Engineer: The target is a pentapeptide repeat protein from Cyanophyceae, possibly just one domain of it. The site is a stretch of its loops, faced by the two helices of a 65-residue minibinder.

Target sequence: MNADELLKRYAAGERNFHETNLKEASLREAFLIHINLACANLQEINFSMANLKEANLIGAKLKHACLVMTNLNGANLMDADLTFARLTGSDLIEANLEKANLSDTKMIGVNLSGASLYAANLMEANLLDACLENANLEKANLTEAKLRGASLIEANLRNAFLCESNLEGADLRGADLRGANLSGAFLCGANLEGAKRDQKTIFSGTIHFCVRQV

Starting binder: GPAREEAYRISRIIYKEQGKKLKKNIGLLFAGKLGGEEFKAVKKEADEQFDMIVQLDKDLVELQK

Predicted starting complex, target first:
């Protein structure tokens, strides 16, 4: 299937495109709310500035996808492969990203408020200035993630892996860090007021002074 | 150094400002209420804002190093 065929069928009222192949298609600025693209091949797709509100993307292959400034609010991306995707400036408010692979993604300024990232892989993700307020990051792998300036207010980080992550200037007020592993994390300027922790929370090797590398 | 940190700070401000403007324009383009010339003007502005966002993304990645 190609982009023109998809847009024609969608305009005619069709919503079920599960398992379709749209690899490398250009759907920039497309209006595709509620579309079912579960398990679709969307590798290298261009969705920049598209509206995918409440789309079903469960298990979708989105490796190297361009999702810059895309509306994904309420989308279901459970088990999706977003490895190396660009989500810069996108909205994912209350999206389901449970067990999604977001490793090596670019998510500068992304809005993940209230999203579920339970057990998601965010290793080496760039989350500069991202909003993760009230997000569920329980058991998420944020090893080496760049979270400088991110808001994690009231985020659930129980049993999350934050090893060697950059949390400089991050706002962690009220975050739940019980069981979290912050070994080697950069915490200079981070706000931990009211954060919850327990005896399983690991802070060994954390860095509290800022070594400016900008 | 100080020049690099100032560039980083300015880039984050411009990114946030342009991002908000772009989101408003995307909303206008989807609403279907713009006349022909107004649509062309908003579309042109949105495309320029998008190109700026892409460039700022590259700049911010470099400045984080």
């Amino acid at each position: 299937m190609n982009a023109d065929e998809l847009l024609k069928r969608y305009a005619a009222g069709e919503r079920n495109f599960h398992e379709t192949n749209l690899k490398e298609a250009s759907l920039r600025e497309a209006f595709l709310i509620h579309i079912n693209l579960a398990c679709a091949n969307l590798q290298e797709i261009n969705f920049s500035m598209a509206n995918l509100k409440e789309a079903n993307l469960i298990g979708a292959k989105l490796k190297h996808a361009c999702l810059v400034m895309t509306n994904l609010n309420g989308a279901n991306l459970m088990d999706a492969d977003l490895t190396f995707a660009r989500l810069t400036g996108s909205d994912l408010i209350e999206a389901n990203l449970e067990k999604a692979n977001l490793s090596d993604t670019k998510m500068i300024g992304v809005n993940l408020s209230g999203a579920s990232l339970y057990a998601a892989n965010l290793m080496e993700a760039n989350l500069l200035d991202a909003c993760l307020e009230n997000a569920n990051l329980e058991k998420a792998n944020l090893t080496e993630a760049k979270l400088r300036g991110a808001s994690l207010i009231e985020a659930n980080l129980r049993n999350a892996f934050l090893c060697e992550s950059n949390l400089e200037g991050a706002d962690l007020r009220g975050a739940d860090l019980r069981g979290a592993n912050l070994s080697g994390a950069f915490l200079c300027g981070a706000n931990l007021e009211g954060a919850k922790r327990d005896q399983k929370t690991i802070f060994s090797g954390t860095i509290h002074f800022c070594v400016r590398q900008v | 150094g100080p020049a690099r940190e100032e560039a980083y700070r300015i880039s984050r401000i411009i990114y946030k400002e342009q991002g908000k403007k772009l989101k408003k324009n995307i909303g206008l383009l989807f609403a279907g209420k713009l006349g022909g010339e107004e649509f062309k003007a908003v579309k042109k502005e949105a495309d320029e804002q998008f190109d700026m966002i892409v460039q700022l993304d590259k700049d911010l990645v470099e400045l984080q190093k």

Analyst: All the structures and binding effects here are computed predictions, and none is a laboratory measurement.

Engineer: Binder Q64, on helix 2, hydrogen-bonds to target N126. What does the swap Q64M do?

Analyst: Predicted binding is weaker, so the starting design remains the current lead. Methionine rests against target L128 and K146, but it has no amide to bond with N126. The new packing apparently does not make up for that loss.

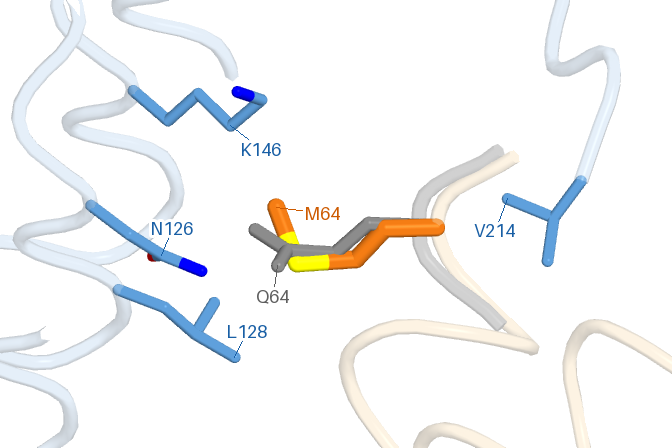
Q64M, with the old binder side chain in gray, the new one in orange, and target N126, L128, K146 and V214 in blue. Each close-up shows one of several predicted models, with close polar atoms joined by dashes; some don't hold up in repeat predictions, and the text doesn't count them.

Engineer: Binder D57, on the same helix, forms a salt bridge with target R86 and sits against T88, hydrogen-bonding to it. How does D57S fare?

Analyst: Predicted binding is about the same, and the swap is not kept. Serine only grazes target T88 and I108, and binder L60 loses contact with I108. This suggests that the aspartate's polar bonds bring little net gain.

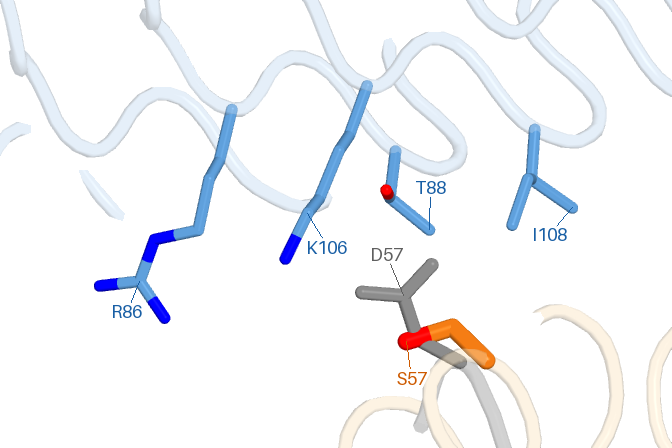
D57S beside target R86, T88, K106 and I108.

Engineer: Binder F50, also on helix 2, lies against target R28, S48, M49 and V68. What about F50E?

Analyst: That candidate is strongly disfavored by the calculation. It has no reliable placement on the target, so its contacts cannot be described. Probably a carboxylate, which is costly to remove from water, cannot replace a ring covering the nonpolar M49 and V68.

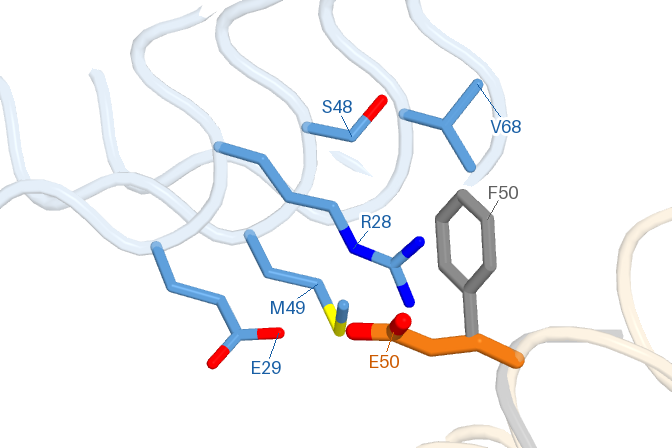
F50E laid onto the earlier design's pose, with target R28, E29, S48, M49 and V68.

Engineer: On helix 1, binder R4 leans on target V214. What happens with R4K?

Analyst: The prediction hardly moves, and R4 stays. Lysine leans on V214 too, so one long, positive side chain seems to serve as well as the other.

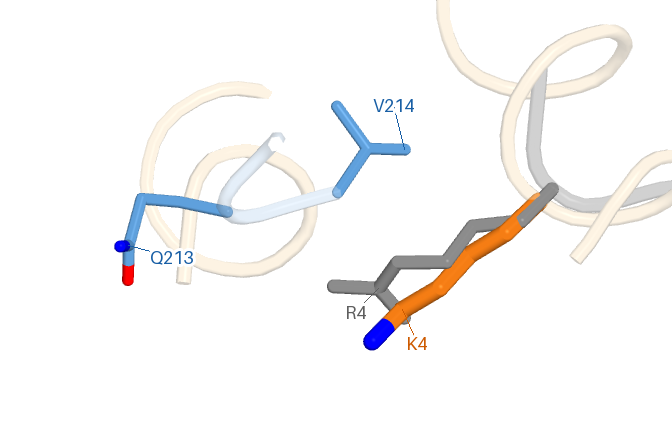
R4K next to target Q213 and V214.

Engineer: A turn along, binder Y8 contacts target L128 and R148. How does Y8R compare?

Analyst: It is expected to be a much weaker binder. The arginine loses L128 and lies against target R148, bringing positive charges together. Repulsion between them is the likely cost.

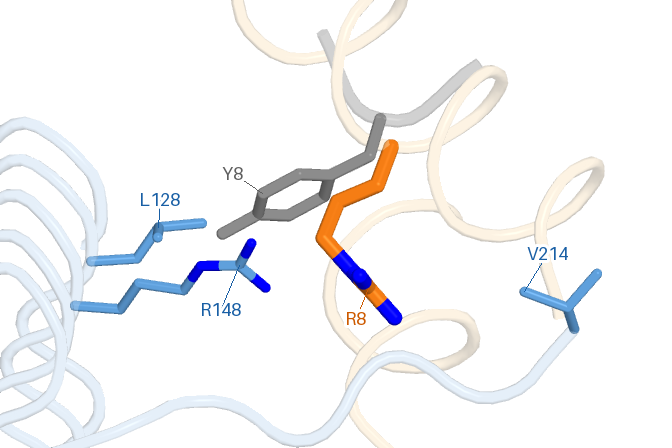
Y8R with target L128, R148 and V214.

Engineer: Binder E5, on helix 1, just brushes target V214. What does E5I give?

Analyst: Essentially no change in predicted binding, so E5 remains. Isoleucine also just brushes V214, presumably burying too little surface to matter.

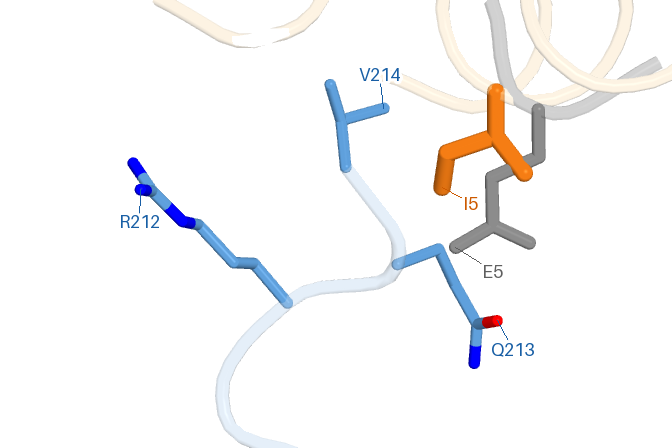
E5I near target R212, Q213 and V214.

Engineer: Binder G1, in the loop before helix 1, makes a backbone-to-backbone hydrogen bond with target V214. And G1Q?

Analyst: The calculation puts it level with the current lead, which stays. Glutamine has no lasting contact with the target, suggesting that this bond at the chain's tip contributes little.

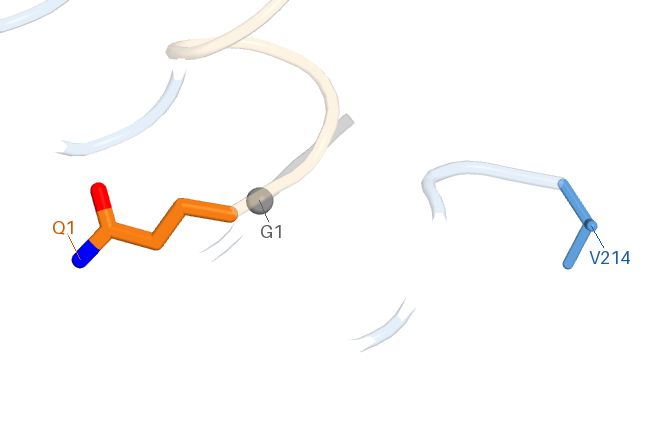
G1Q alongside target V214.

Engineer: Binder L22, on helix 1, nestles against target M49 and M69. What comes of L22Y?

Analyst: Predicted binding is far weaker. No dependable bound arrangement emerges, so there are no new contacts to read. The methionines may suit leucine's size and shape while leaving no room for a long, rigid ring with a polar tip.

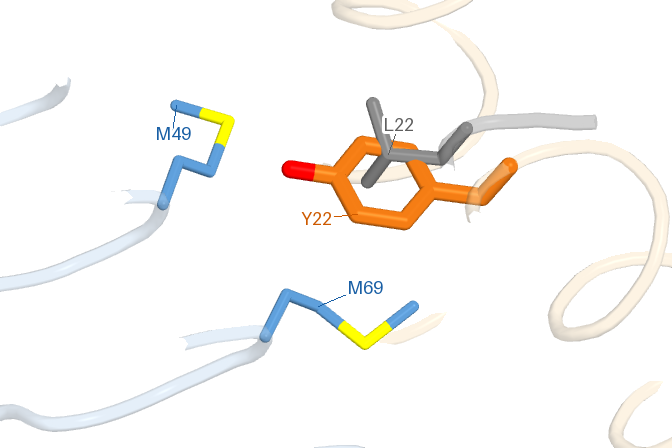
L22Y with target M49 and M69.

Engineer: Nearby, binder G19 makes only glancing contact with target M69. How does G19W do?

Analyst: The calculation heavily disfavors it. Tryptophan presses against target M69 and G89 and hydrogen-bonds to the G89 backbone, while binder I26 gains contact with M69. However, binder Y15 and K23 both lose their hydrogen bonds to that backbone. The large ring seems to make its contacts by displacing its neighbors.

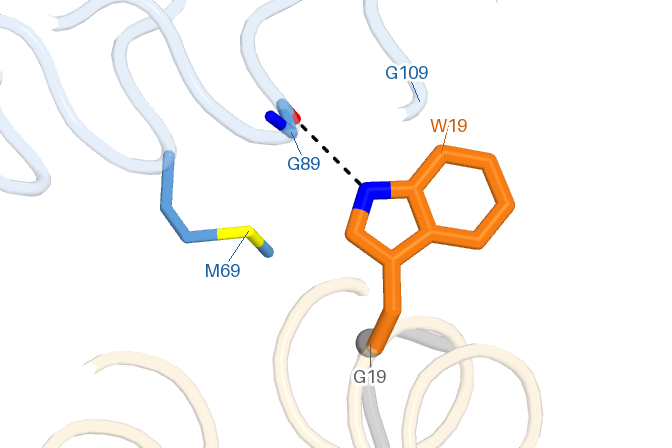
G19W beside target M69, G89 and G109.

Engineer: Back at binder Q64, with its hydrogen bond to target N126, what about Q64V?

Analyst: This candidate is expected to be a weaker binder. Valine loses the bond and only skims target V214. Since methionine also gives up N126 and falls behind, glutamine's polar end probably matters here.

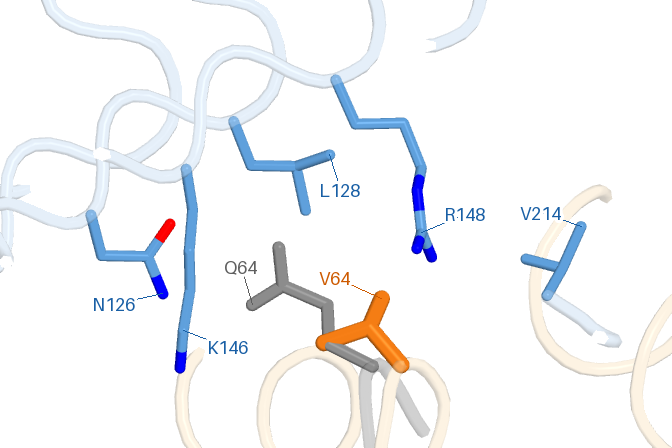
Q64V with target N126, L128, K146, R148 and V214.

Engineer: Binder Y8 still lies against target L128 and R148. What does Y8L do?

Analyst: Predicted binding is stronger, and this candidate becomes the current lead. Leucine makes only faint contact with R148, so the contacts do not explain the gain. Its smaller size or greater tendency to form a helix may help, and unlike arginine it brings no positive charge near R148.

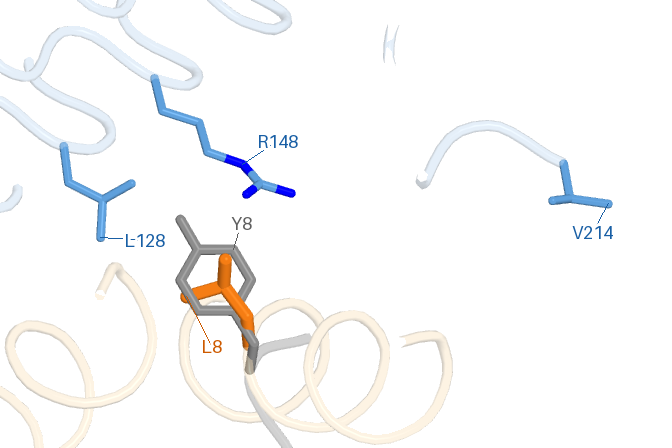
Y8L with target L128, R148 and V214.

Engineer: With L8 in place, binder R12 on helix 1 rests on target L128 and forms a salt bridge with D129, though it is near the positive R148. How does R12Y fare?

Analyst: It is expected to bind much more weakly, so R12 stays. Tyrosine touches and hydrogen-bonds to D129, but the salt bridge is gone, and neither this position nor binder L60 still lies against L128. The charge pair and packing apparently outweigh any relief from repulsion by R148.

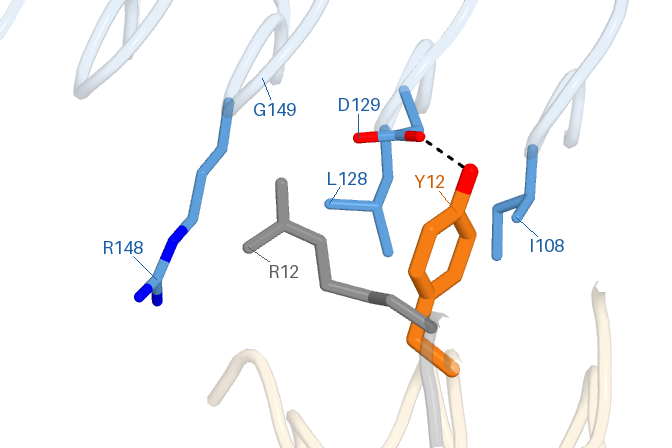
R12Y among target I108, L128, D129, R148 and G149.

Engineer: Binder Y15, on helix 1, sits on target T88 and I108 and hydrogen-bonds to the backbones of G89 and I108. What happens with Y15F?

Analyst: The calculation favors it, and F15 joins L8 in the current lead. Phenylalanine keeps the contacts with T88 and I108 without the hydrogen bonds. A hydroxyl must shed water to enter an interface, and here its bonds may not repay that cost.

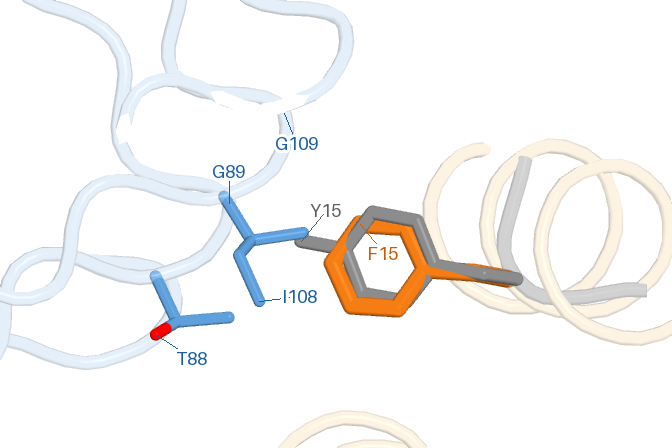
Y15F beside target T88, G89, I108 and G109.

Engineer: What about L22R, at the binder leucine that meets target M49 and M69?

Analyst: Predicted binding is much weaker than for the current lead. As with tyrosine, the candidate cannot be placed on the target with confidence. Both replacements are larger and more polar than leucine, which suggests that this patch needs a compact, nonpolar partner.

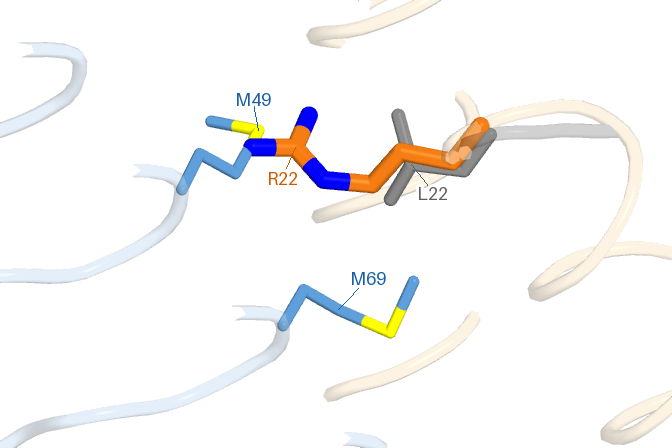
L22R laid onto the earlier design's pose, with target M49 and M69.

Engineer: Farther along helix 1, binder F30 covers target E29, A30, F31 and N51. How does F30H compare?

Analyst: The two are predicted to bind about equally, and F30 is retained. Histidine keeps contact with F31 and N51 and hydrogen-bonds to the E29 backbone. That bond may offset the reduced packing of the smaller ring.

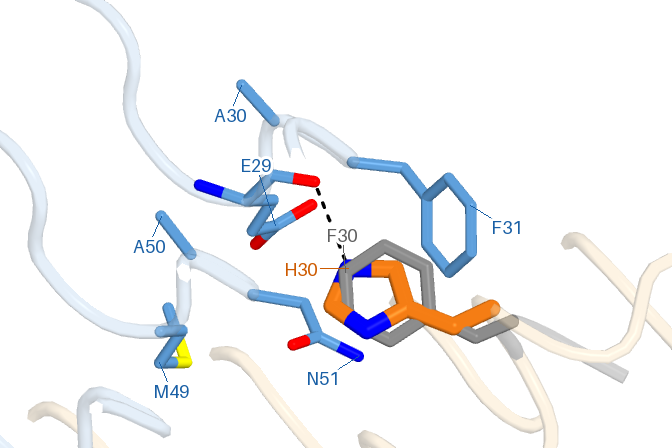
F30H with target E29, A30, F31 and N51 among its neighbors.

Engineer: In the current lead, binder G1 only grazes target Q213 and V214. What does G1D give?

Analyst: Predicted binding is practically unchanged, so G1 stays. Aspartate finds no stable partner, and binder E5 no longer sits near the negative target E168. As with glutamine, the side chain at this tip seems to matter little.

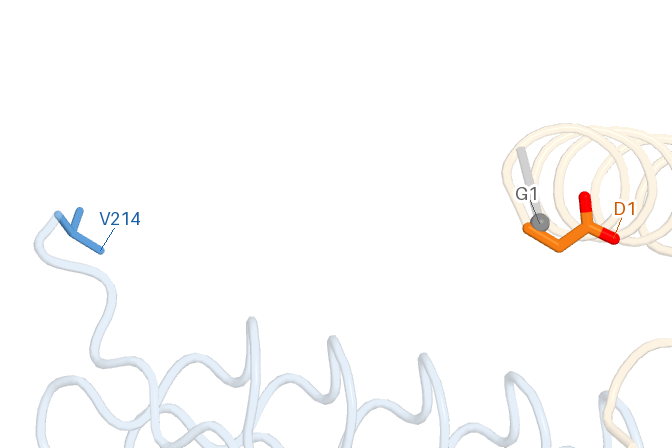
G1D alongside target V214.

Engineer: Binder D57 still pairs with target R86 and hydrogen-bonds to T88. What about D57W?

Analyst: That swap is strongly disfavored by the calculation. Tryptophan lies against target R86, T88 and K106 without the polar bonds, and binder E5 again loses its closeness to target E168. Serine gives up the same bonds with little effect, so bulk is the likelier problem.

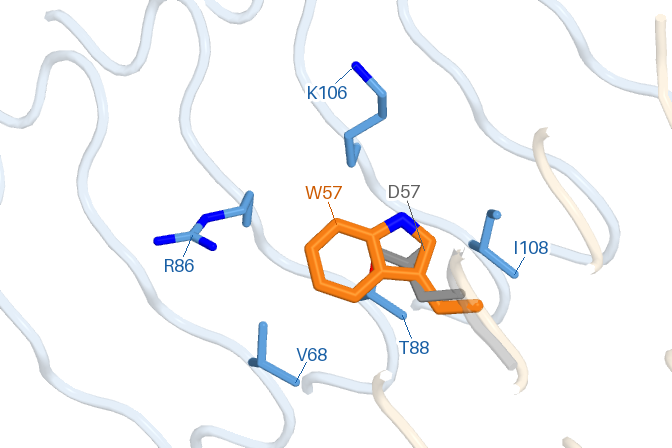
D57W among target V68, R86, T88, K106 and I108.

Engineer: Which candidate is best overall?

Analyst: The one carrying Y8L and Y15F. It is expected to be a far stronger binder than the start, and its interface is predicted with confidence.

Its sequence: GPAREEALRISRIIFKEQGKKLKKNIGLLFAGKLGGEEFKAVKKEADEQFDMIVQLDKDLVELQK

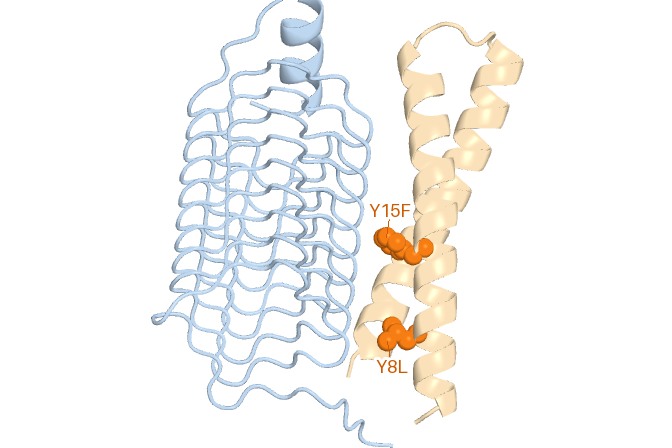
The whole final complex, with the target in pale blue, the binder in pale orange, and the side chains changed by Y8L and Y15F as orange spheres.

Engineer: What does this target want from a binder?

Analyst: The predictions favor a nonpolar center with closely fitting side chains. Binder L22 meets target M49 and M69, F50 covers M49 and V68, and F15 sits on T88 and I108, where the ring does better without a hydroxyl. Binder I26, I53 and L60 add nonpolar contacts, though no swap tests them.

Around that center, the predictions favor arginine at binder position 12 for target D129, glutamine at 64 for target N126, and leucine at 8. Binder K23, K43 and D47 form salt bridges with target D91, E29 and R28, respectively, but their worth is untested. So is that of binder E5's bridges to target R148 and R212, which are absent from the design used for E5I. Binder positions 1, 4 and 30 tolerate the swaps tried, and 57 accepts serine as well as aspartate.

The predictions argue against charge at binder positions 22 and 50, tyrosine at 12 or 22, a positive residue at 8, and bulky rings at 19 and 57, where small side chains appear to leave room for the rest of the interface to fit.